# Side chains on a sheet: redesigning a minibinder for a Corynebacterium regulator

A methionine sits beside a phenylalanine on a β-sheet of the target, a putative bacterial sensory transduction regulator from Corynebacterium. A 94-residue minibinder was modelled across that sheet. Every structure and binding outcome here was predicted by computer, not measured.

Target sequence: MSLPPVTNDRIEMALDSMGLHYERQSETVTQFSFDNATIVCATYPENALLHFFGMWHAVIGDDVLPDVTEFVASLNWNHFVPKHGVAISDDHRATVTADYYVFTNTGLSDDQLGMVVESSIRNIMLSFKDCEDRFPQLVHWTLVEEGA

Starting binder: EVHTLERVDDDGDVRTYTVEIEEIDRDDDDGRRVYEVTVTDDDGDSQTYELTRYDDGDDDAVFVFRLLFINDKQLVPFVLRPENGEFRPWIILY

Structure prediction before any mutation:
Amino acid sequence: MSLPPVTNDRIEMALDSMGLHYERQSETVTQFSFDNATIVCATYPENALLHFFGMWHAVIGDDVLPDVTEFVASLNWNHFVPKHGVAISDDHRATVTADYYVFTNTGLSDDQLGMVVESSIRNIMLSFKDCEDRFPQLVHWTLVEEGA
Amino acid sequence: EVHTLERVDDDGDVRTYTVEIEEIDRDDDDGRRVYEVTVTDDDGDSQTYELTRYDDGDDDAVFVFRLLFINDKQLVPFVLRPENGEFRPWIILY
């Protein structure tokens, strides 16, 4: 008996269980935000793939960009996952991104999916916390007190 | 609206992309907007994407469209973010 396929409906039920508000962009794309980052979760049913993409809300100017680029390289060197990138706008502002991929060839149980969603979010958000610890001058959003 | 972005590829060559964004449909009753986005590389290869956004009045929310430009020569991820009533394109470098 194969496990049920992963869908954005099931991912959204897991997000509801975590108390997270989300918006659906399409049948295969769900977005949710924290004060410091936005995460986009996409399913690719034809490839049995689940993708979490995080975009940090800090905006990096040219004066800090070389230091941020070097730090992103160190994150990738020191961690197997997530994969970190630098996003650059057409007006030369920059920020940090993170990507996490999960293969879902055999489907996932509800418990497995919940663990994958929570773990993927946690790994991405830890990377952004590392960025914030390194570049506290870029932290400009309202912090929400956490019961963690 | 039209934007130009650059990146340096793995060989050290500068690549240039044009991003064109056009609103192609609007449903004011639902707040739904549909945009056609065209990304063209410096070899003239173009790809078109259709994006849907619902304007629910929350201007403080950060909203992100992730697009993947793929041809036989390259795979380049882009992000579109709404800013000040326009979309701002970002190119992701790994």
């Amino acid at each position: 008996m194969s496990l049920p396929p992963v869908t954005n409906d099931r991912i959204e039920m897991a997000l509801d269980s975590m108390g997270l508000h989300y918006e659906r962009q399409s049948e295969t794309v769900t977005q949710f935000s924290f004060d410091n980052a936005t995460i986009v979760c996409a399913t690719y049913p034809e490839n049995a793939l689940l993708h979490f993409f995080g975009m940090w809300h800090a905006v990096i100017g040219d004066d800090v960009l070389p230091d941020v680029t070097e730090f992103v390289a160190s994150l990738n060197w020191n961690h197997f996952v997530p994969k970190h990138g630098v996003a650059i706008s057409d007006d030369h502002r920059a920020t940090v991104t993170a990507d996490y991929y999960v293969f879902t060839n055999t489907g996932l149980s509800d418990d497995q999916l919940g663990m994958v969603v929570e773990s993927s979010i946690r790994n991405i958000m830890l990377s952004f916390k590392d960025c914030e610890d390194r570049f506290p001058q870029l932290v400009h959003w309202t912090l929400v007190e956490e019961g963690a | 609206e039209v934007h130009t972005l650059e990146r340096v590829d793995d060989d050290g060559d500068v690549r240039t992309y044009t991003v064109e964004i056009e609103e192609i449909d609007r449903d004011d009753d639902d707040g739904r907007r549909v945009y056609e986005v065209t990304v063209t590389d410096d070899d003239g290869d173009s790809q078109t994407y259709e994006l849907t956004r619902y304007d629910d009045g929350d201007d403080d929310a950060v909203f992100v469209f992730r697009l993947l430009f793929i041809n036989d020569k390259q795979l380049v991820p882009f992000v579109l973010r709404p800013e000040n009533g326009e979309f701002r394109p970002w190119i992701i470098l790994y």

Each round altered the incumbent, meaning the best design so far, and was compared with it. Residues belong to the binder unless marked as the target's.

## Round 1: lysine in place of Pro89

Lys89 was predicted to weaken binding. Proline, in strand 7, had rested against target Asp90 and shared a backbone hydrogen bond with it. Lysine only grazed it, and His3 and Leu5 also lost contact there, which may explain the setback. The starting design stayed.

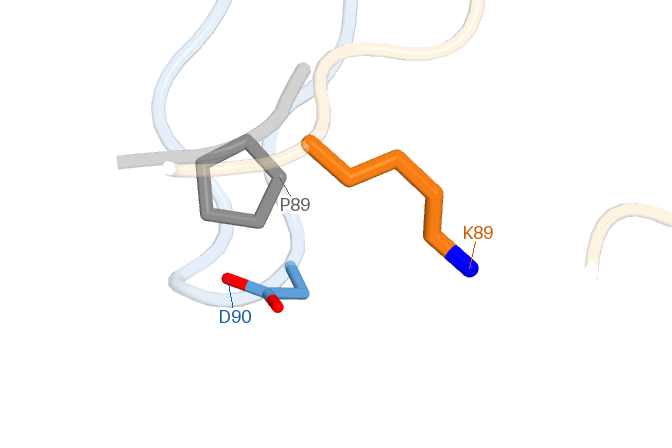
Lysine in place of Pro89 near target Asp90, with the old side chain gray, the new one orange and the target blue. Dashes in these pictures mark polar contacts in a single prediction; the text follows the consensus of the predictions, so the two can differ.

## Round 2: arginine in place of Val79

Arg79 was predicted to be severely damaging and was dropped. Valine, in strand 6, had nestled against target Phe53 and Met55, whereas the variant could not be placed reliably. A long, charged side chain probably fitted that greasy patch poorly.

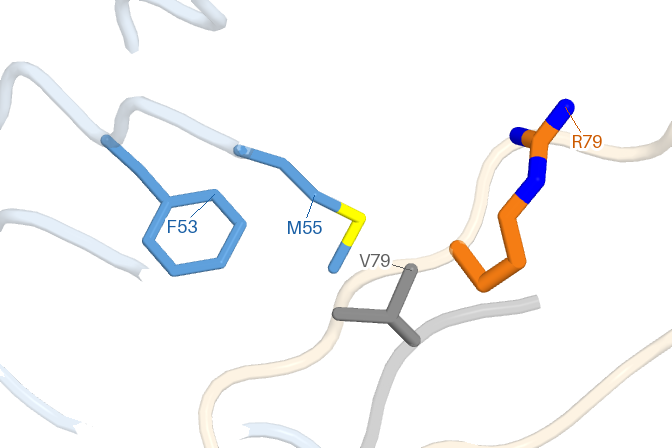
Arginine in place of Val79, with target Phe53 and Met55.

## Round 3: proline in place of Asp59

Pro59 came out ahead in the prediction and entered the incumbent. Neither residue touched the target consistently, but neighbouring Asp58 gained hydrogen bonds to target Glu23 and Ser33, and Asp60 to target Thr38. Proline restricts the backbone and may have reshaped this loop favorably.

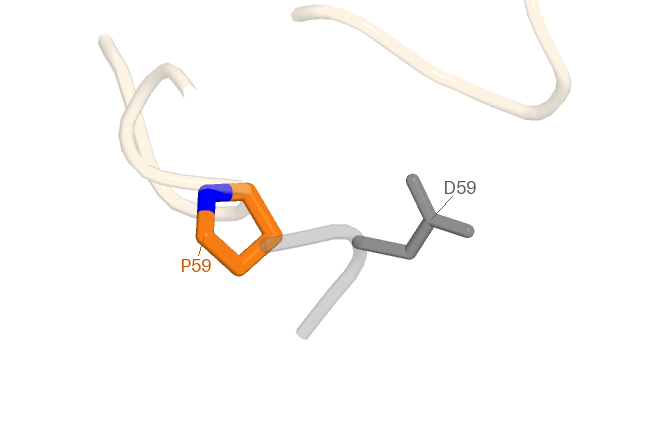
Proline in place of Asp59, with the old binder overlaid on the new pose and no target residue near enough to draw.

## Round 4: tyrosine in place of Phe63

Tyr63 was predicted to be tolerated, without a gain, so phenylalanine stayed. Both rings leaned from strand 5 onto target Gln25, and the extra hydroxyl apparently added little.

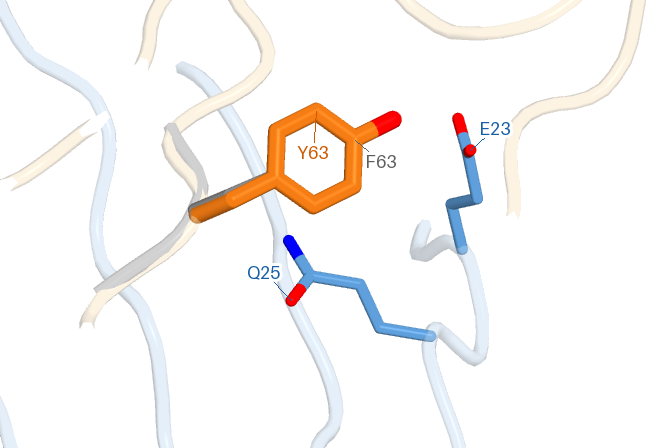
Tyrosine in place of Phe63, with target Glu23 and Gln25.

## Round 5: histidine in place of Arg33, glutamate in place of Gln74, alanine in place of Pro89, tyrosine in place of Trp90

Together, these substitutions were predicted to boost binding, and all were kept. Positions 33 and 74 made no lasting contact. Tyr90 covered less than tryptophan had but still reached target Met55, Ala87, Ile88 and Ser89. Ala89 gave up the backbone bond to target Asp90, while Thr4 gained a hydrogen bond to that residue. No single substitution could be credited.

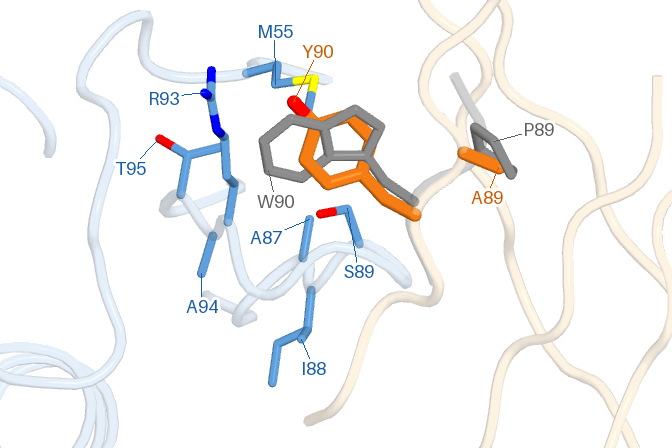
Tyrosine in place of Trp90 and alanine in place of Pro89, with target residues including Met55, Ala87, Ile88 and Ser89.

## Round 6: tyrosine in place of Arg66, threonine in place of Val79, tyrosine in place of Arg88, glutamine in place of Ile92

This set came out far behind in the prediction and was discarded. Positions 66 and 88 lost their salt bridges to target Asp99 and Asp91, respectively. Thr79 and Gln92 both lost target Phe53, suggesting that polar side chains covered its ring poorly, though the blame could not be divided.

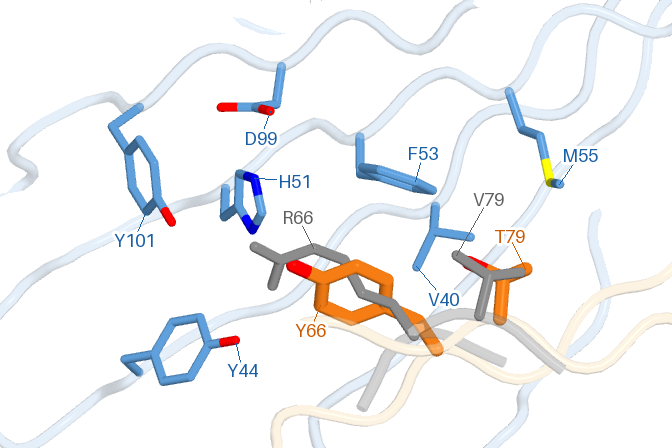
Tyrosine in place of Arg66 and threonine in place of Val79, with target residues including Phe53, Met55 and Asp99.

## Round 7: glutamate in place of Asp56, tyrosine in place of Phe65, lysine in place of Arg88, glycine in place of Ala89

Predicted binding diminished, and the incumbent stood. Glu56 escaped a like-charge encounter with target Glu23, Tyr65 stayed on target Gln25, and Lys88 preserved the salt bridge to target Asp91. However, His3 and Thr4 lost contacts with target Asp90. Flexible Gly89 might have loosened that corner, but it was not tested alone.

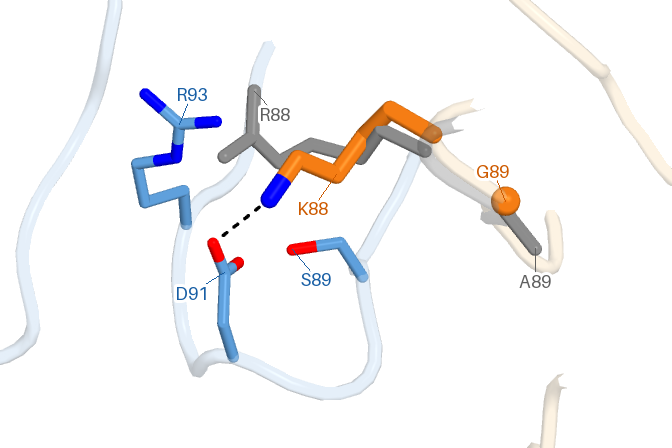
Lysine in place of Arg88 and glycine in place of Ala89, with target Ser89, Asp91 and Arg93.

## Round 8: tyrosine in place of Phe63, alanine in place of Val64, serine in place of Ala89, phenylalanine in place of Tyr94

The combination was predicted to weaken binding greatly and was set aside. Tyr63 moved from target Glu23 to Gln25, and Ser89 remained peripheral. Ala64 retained target Phe53 but lost target Thr38, Val40 and Met55. Lacking a hydroxyl, the terminal Phe94 lost the hydrogen bond to target Asp99 and shifted away. Either loss could have mattered.

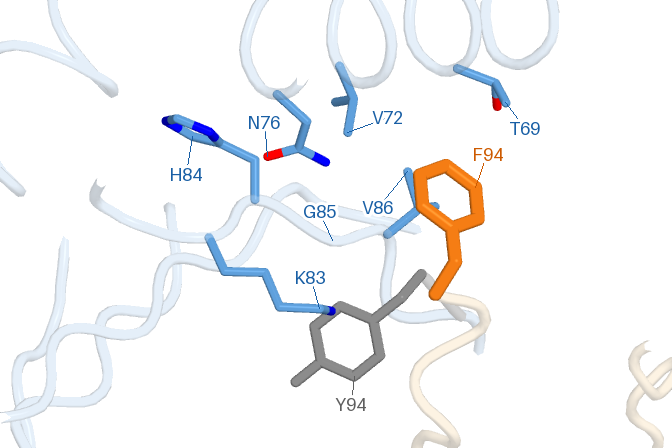
Phenylalanine in place of Tyr94, with target residues including Thr69, Lys83, His84 and Val86.

## Round 9: arginine in place of Phe65

Arg65 was predicted to be advantageous and was carried forward. Phenylalanine had touched target Gln25, while arginine had no stable partner. The benefit may have been indirect: Asp58 and Asp60 recovered the hydrogen bonds they had lost in round 5, although Val64 surrendered its own to target Gln25 and Gln31.

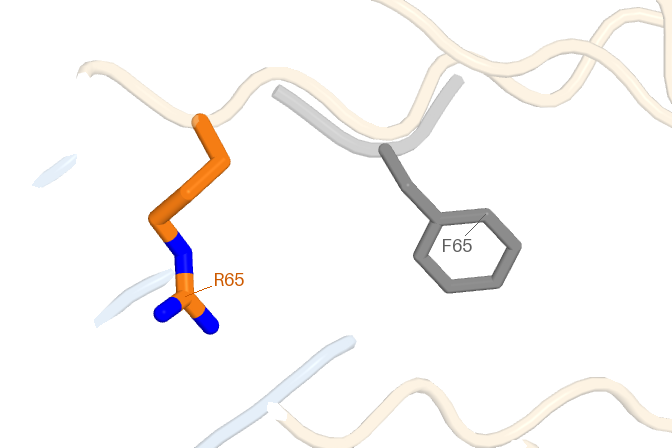
Arginine in place of Phe65, with the old binder overlaid on the new pose and no target residue within drawing range.

## Round 10: serine in place of His3, lysine in place of Asp58, lysine in place of Arg66, glutamate in place of Arg88

The prediction put this variant far behind, so it went no further. Lys58, Lys66 and Glu88 made salt bridges to target Glu23, Asp99 and Arg93, respectively. But Glu88 faced the like charge of target Asp91, Ser3 lost the hydrogen bond to target Asp90, and the loop's bonds to target Ser33 and Thr38 vanished. The new charge pairs apparently could not compensate.

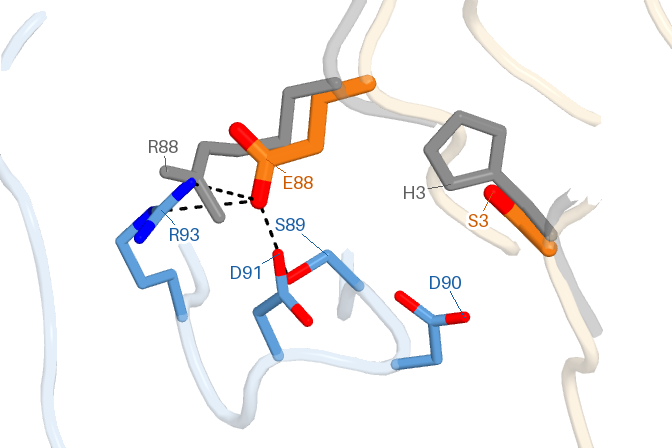
Glutamate in place of Arg88 and serine in place of His3, with target Ser89, Asp90, Asp91 and Arg93.

## Round 11: threonine in place of Tyr90

Thr90 was predicted to diminish binding, and tyrosine was retained. Threonine still touched target Ala87, Ile88 and Ser89 but seemed too short to reach target Met55. Arg88 also lost its salt bridge.

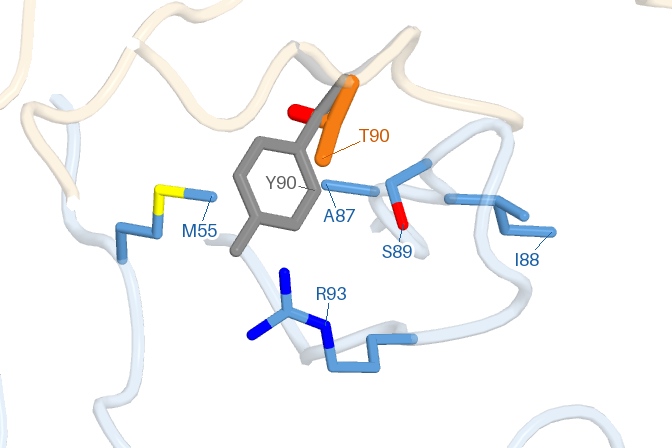
Threonine in place of Tyr90, with target Met55, Ala87, Ile88, Ser89 and Arg93.

## Round 12: lysine in place of Arg81

Lys81 came out about level in the prediction and was not adopted. Arginine had lain against target Met55 from strand 6 and lysine did not, so that contact was probably dispensable.

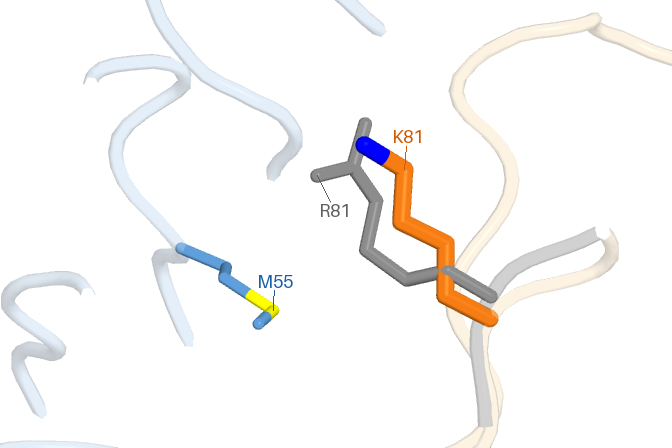
Lysine in place of Arg81, with target Met55.

## Round 13: threonine in place of Val64

Thr64 was predicted to be highly damaging, leaving the incumbent unchanged. It kept target Phe53 and even added contacts with target Val40 and Gln31, while Thr4 and Asp58 lost hydrogen bonds. Threonine matches valine in shape, so the likely cost was placing a hydroxyl in nonpolar surroundings.

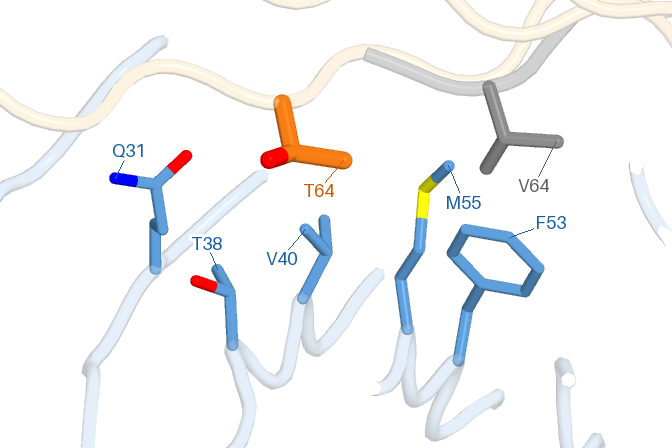
Threonine in place of Val64, with the old binder overlaid on the new pose, near target residues including Gln31, Val40 and Phe53.

## Round 14: arginine in place of Leu5, alanine in place of Asp60, alanine in place of Val62, phenylalanine in place of Tyr94

Predicted binding weakened sharply, and none of these was kept. Arg5 gained a hydrogen bond to the backbone of target Ile88, but Ala60 let go of target Thr38 and His57. Ala62 abandoned valine's broad seat on target Thr38, Val40, Phe53 and Met55, and Phe94 again lost target Asp99. These losses probably added up.

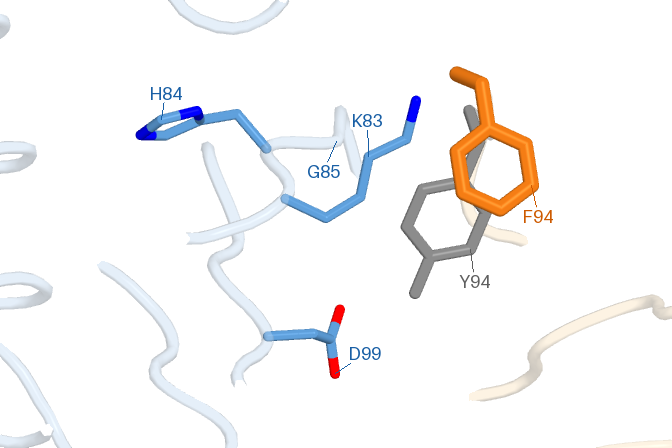
Phenylalanine in place of Tyr94, with target Lys83, His84, Gly85 and Asp99.

## Round 15: phenylalanine in place of His3, aspartate in place of Glu6, histidine in place of Phe63, arginine in place of Tyr94

This group fell well behind in the prediction and was rejected. Position 6 stayed clear of the target, and His63 remained on target Gln25. Phe3 touched target Asp90 without histidine's hydrogen bond. Arg94 formed a salt bridge with target Asp99 but lost target His84 and Gly85, hinting that tyrosine's flat ring mattered too.

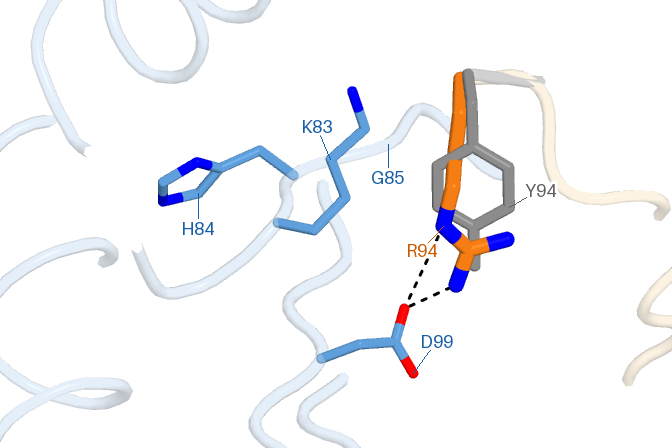
Arginine in place of Tyr94, with target Lys83, His84, Gly85 and Asp99.

## Round 16: lysine in place of Asp58, leucine in place of Arg81, methionine in place of Tyr90, tyrosine in place of Ile91

A large drop in binding was predicted, and the incumbent held. Leu81 and Met90 still reached target Met55, and Tyr91 kept the backbone pairing with target Ile88. Lys58, however, lost aspartate's hydrogen bonds, and those of Asp60 and Thr4 went too. Disturbance of the loop was one plausible cause.

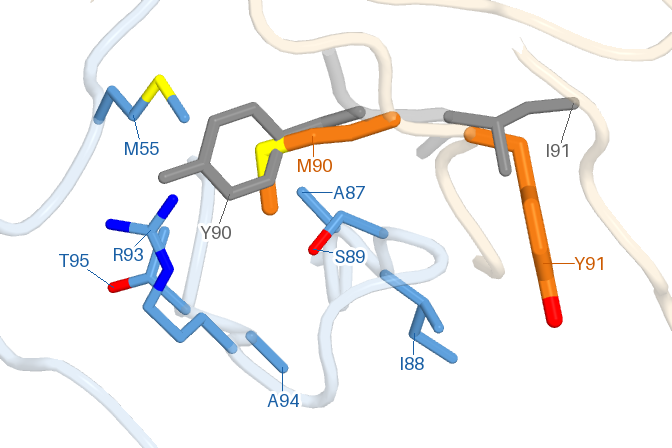
Methionine in place of Tyr90 and tyrosine in place of Ile91, with target residues including Met55, Ile88 and Ala94.

## Round 17: glycine in place of Glu1, glutamate in place of Asp45, leucine in place of Val64, arginine in place of Leu68

These substitutions were predicted to strengthen binding and joined the incumbent. Only position 64 touched the target consistently, with leucine, like valine, resting on target Phe53. Arg66 exchanged its salt bridge to target Asp99 for hydrogen bonds to target Tyr44 and Tyr101. The larger leucine may have fitted better, but its effect was not isolated.

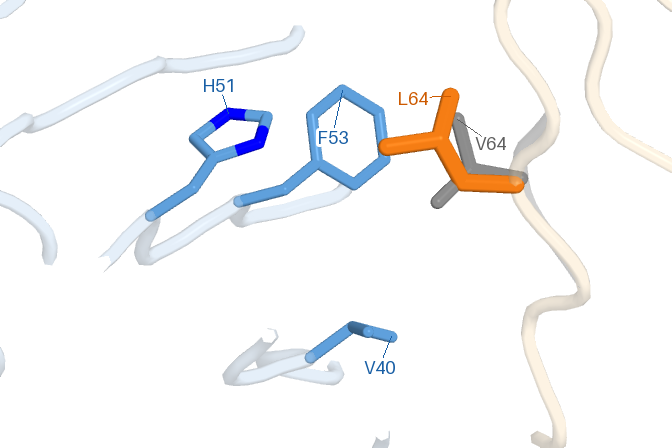
Leucine in place of Val64, with target Val40, His51 and Phe53.

## Round 18: isoleucine in place of Tyr90

Ile90 was predicted to diminish binding severely, so tyrosine stayed. Like threonine, it kept target Ala87, Ile88 and Ser89 but missed target Met55. Being hydrophobic was apparently not enough for a short, branched side chain here.

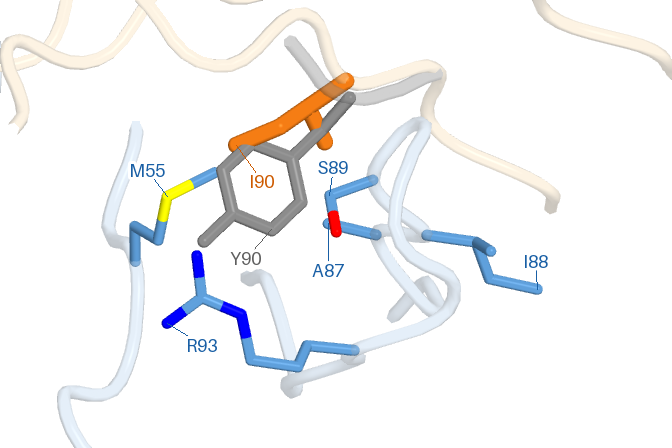
Isoleucine in place of Tyr90, with target Met55, Ala87, Ile88, Ser89 and Arg93.

## What the target wants from a binder

The round 17 design was the best overall, with a confidently modelled interface and predicted binding far ahead of the start. It carried the substitutions from rounds 3, 5, 9 and 17.

Final binder: GVHTLERVDDDGDVRTYTVEIEEIDRDDDDGRHVYEVTVTDDDGESQTYELTRYDDGDPDAVFLRRLRFINDKELVPFVLRPENGEFRAYIILY

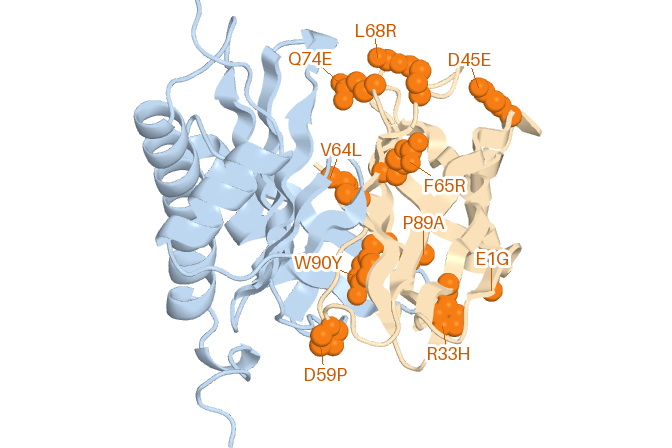
The final complex, with the target pale blue, the binder pale orange and the changed side chains as orange spheres.

The predictions favored nonpolar cover over target Phe53 and Met55, supplied by Val62, Leu64, Val79 and Ile92, and a ring at position 90 long enough to reach target Met55. The backbones of Ile91 and Leu93 paired with target Ile88 and Val86.

Around that core, the favored design used polar anchors: His3 and Thr4 on target Asp90, Arg88 on target Asp91, Arg66 on target Tyr44 and Tyr101, and Tyr94 on target Asp99. Pro59 appeared to help Asp58 and Asp60 make their hydrogen bonds, while positions 63 and 81 tolerated conservative substitutions.

The clearest things to avoid, by these predictions, were arginine at 79, threonine at 64, short branched side chains at 90 and lysine at 89. Replacing Asp58 or Tyr94, or shrinking Val62, also fared poorly, though only ever in combination with other substitutions.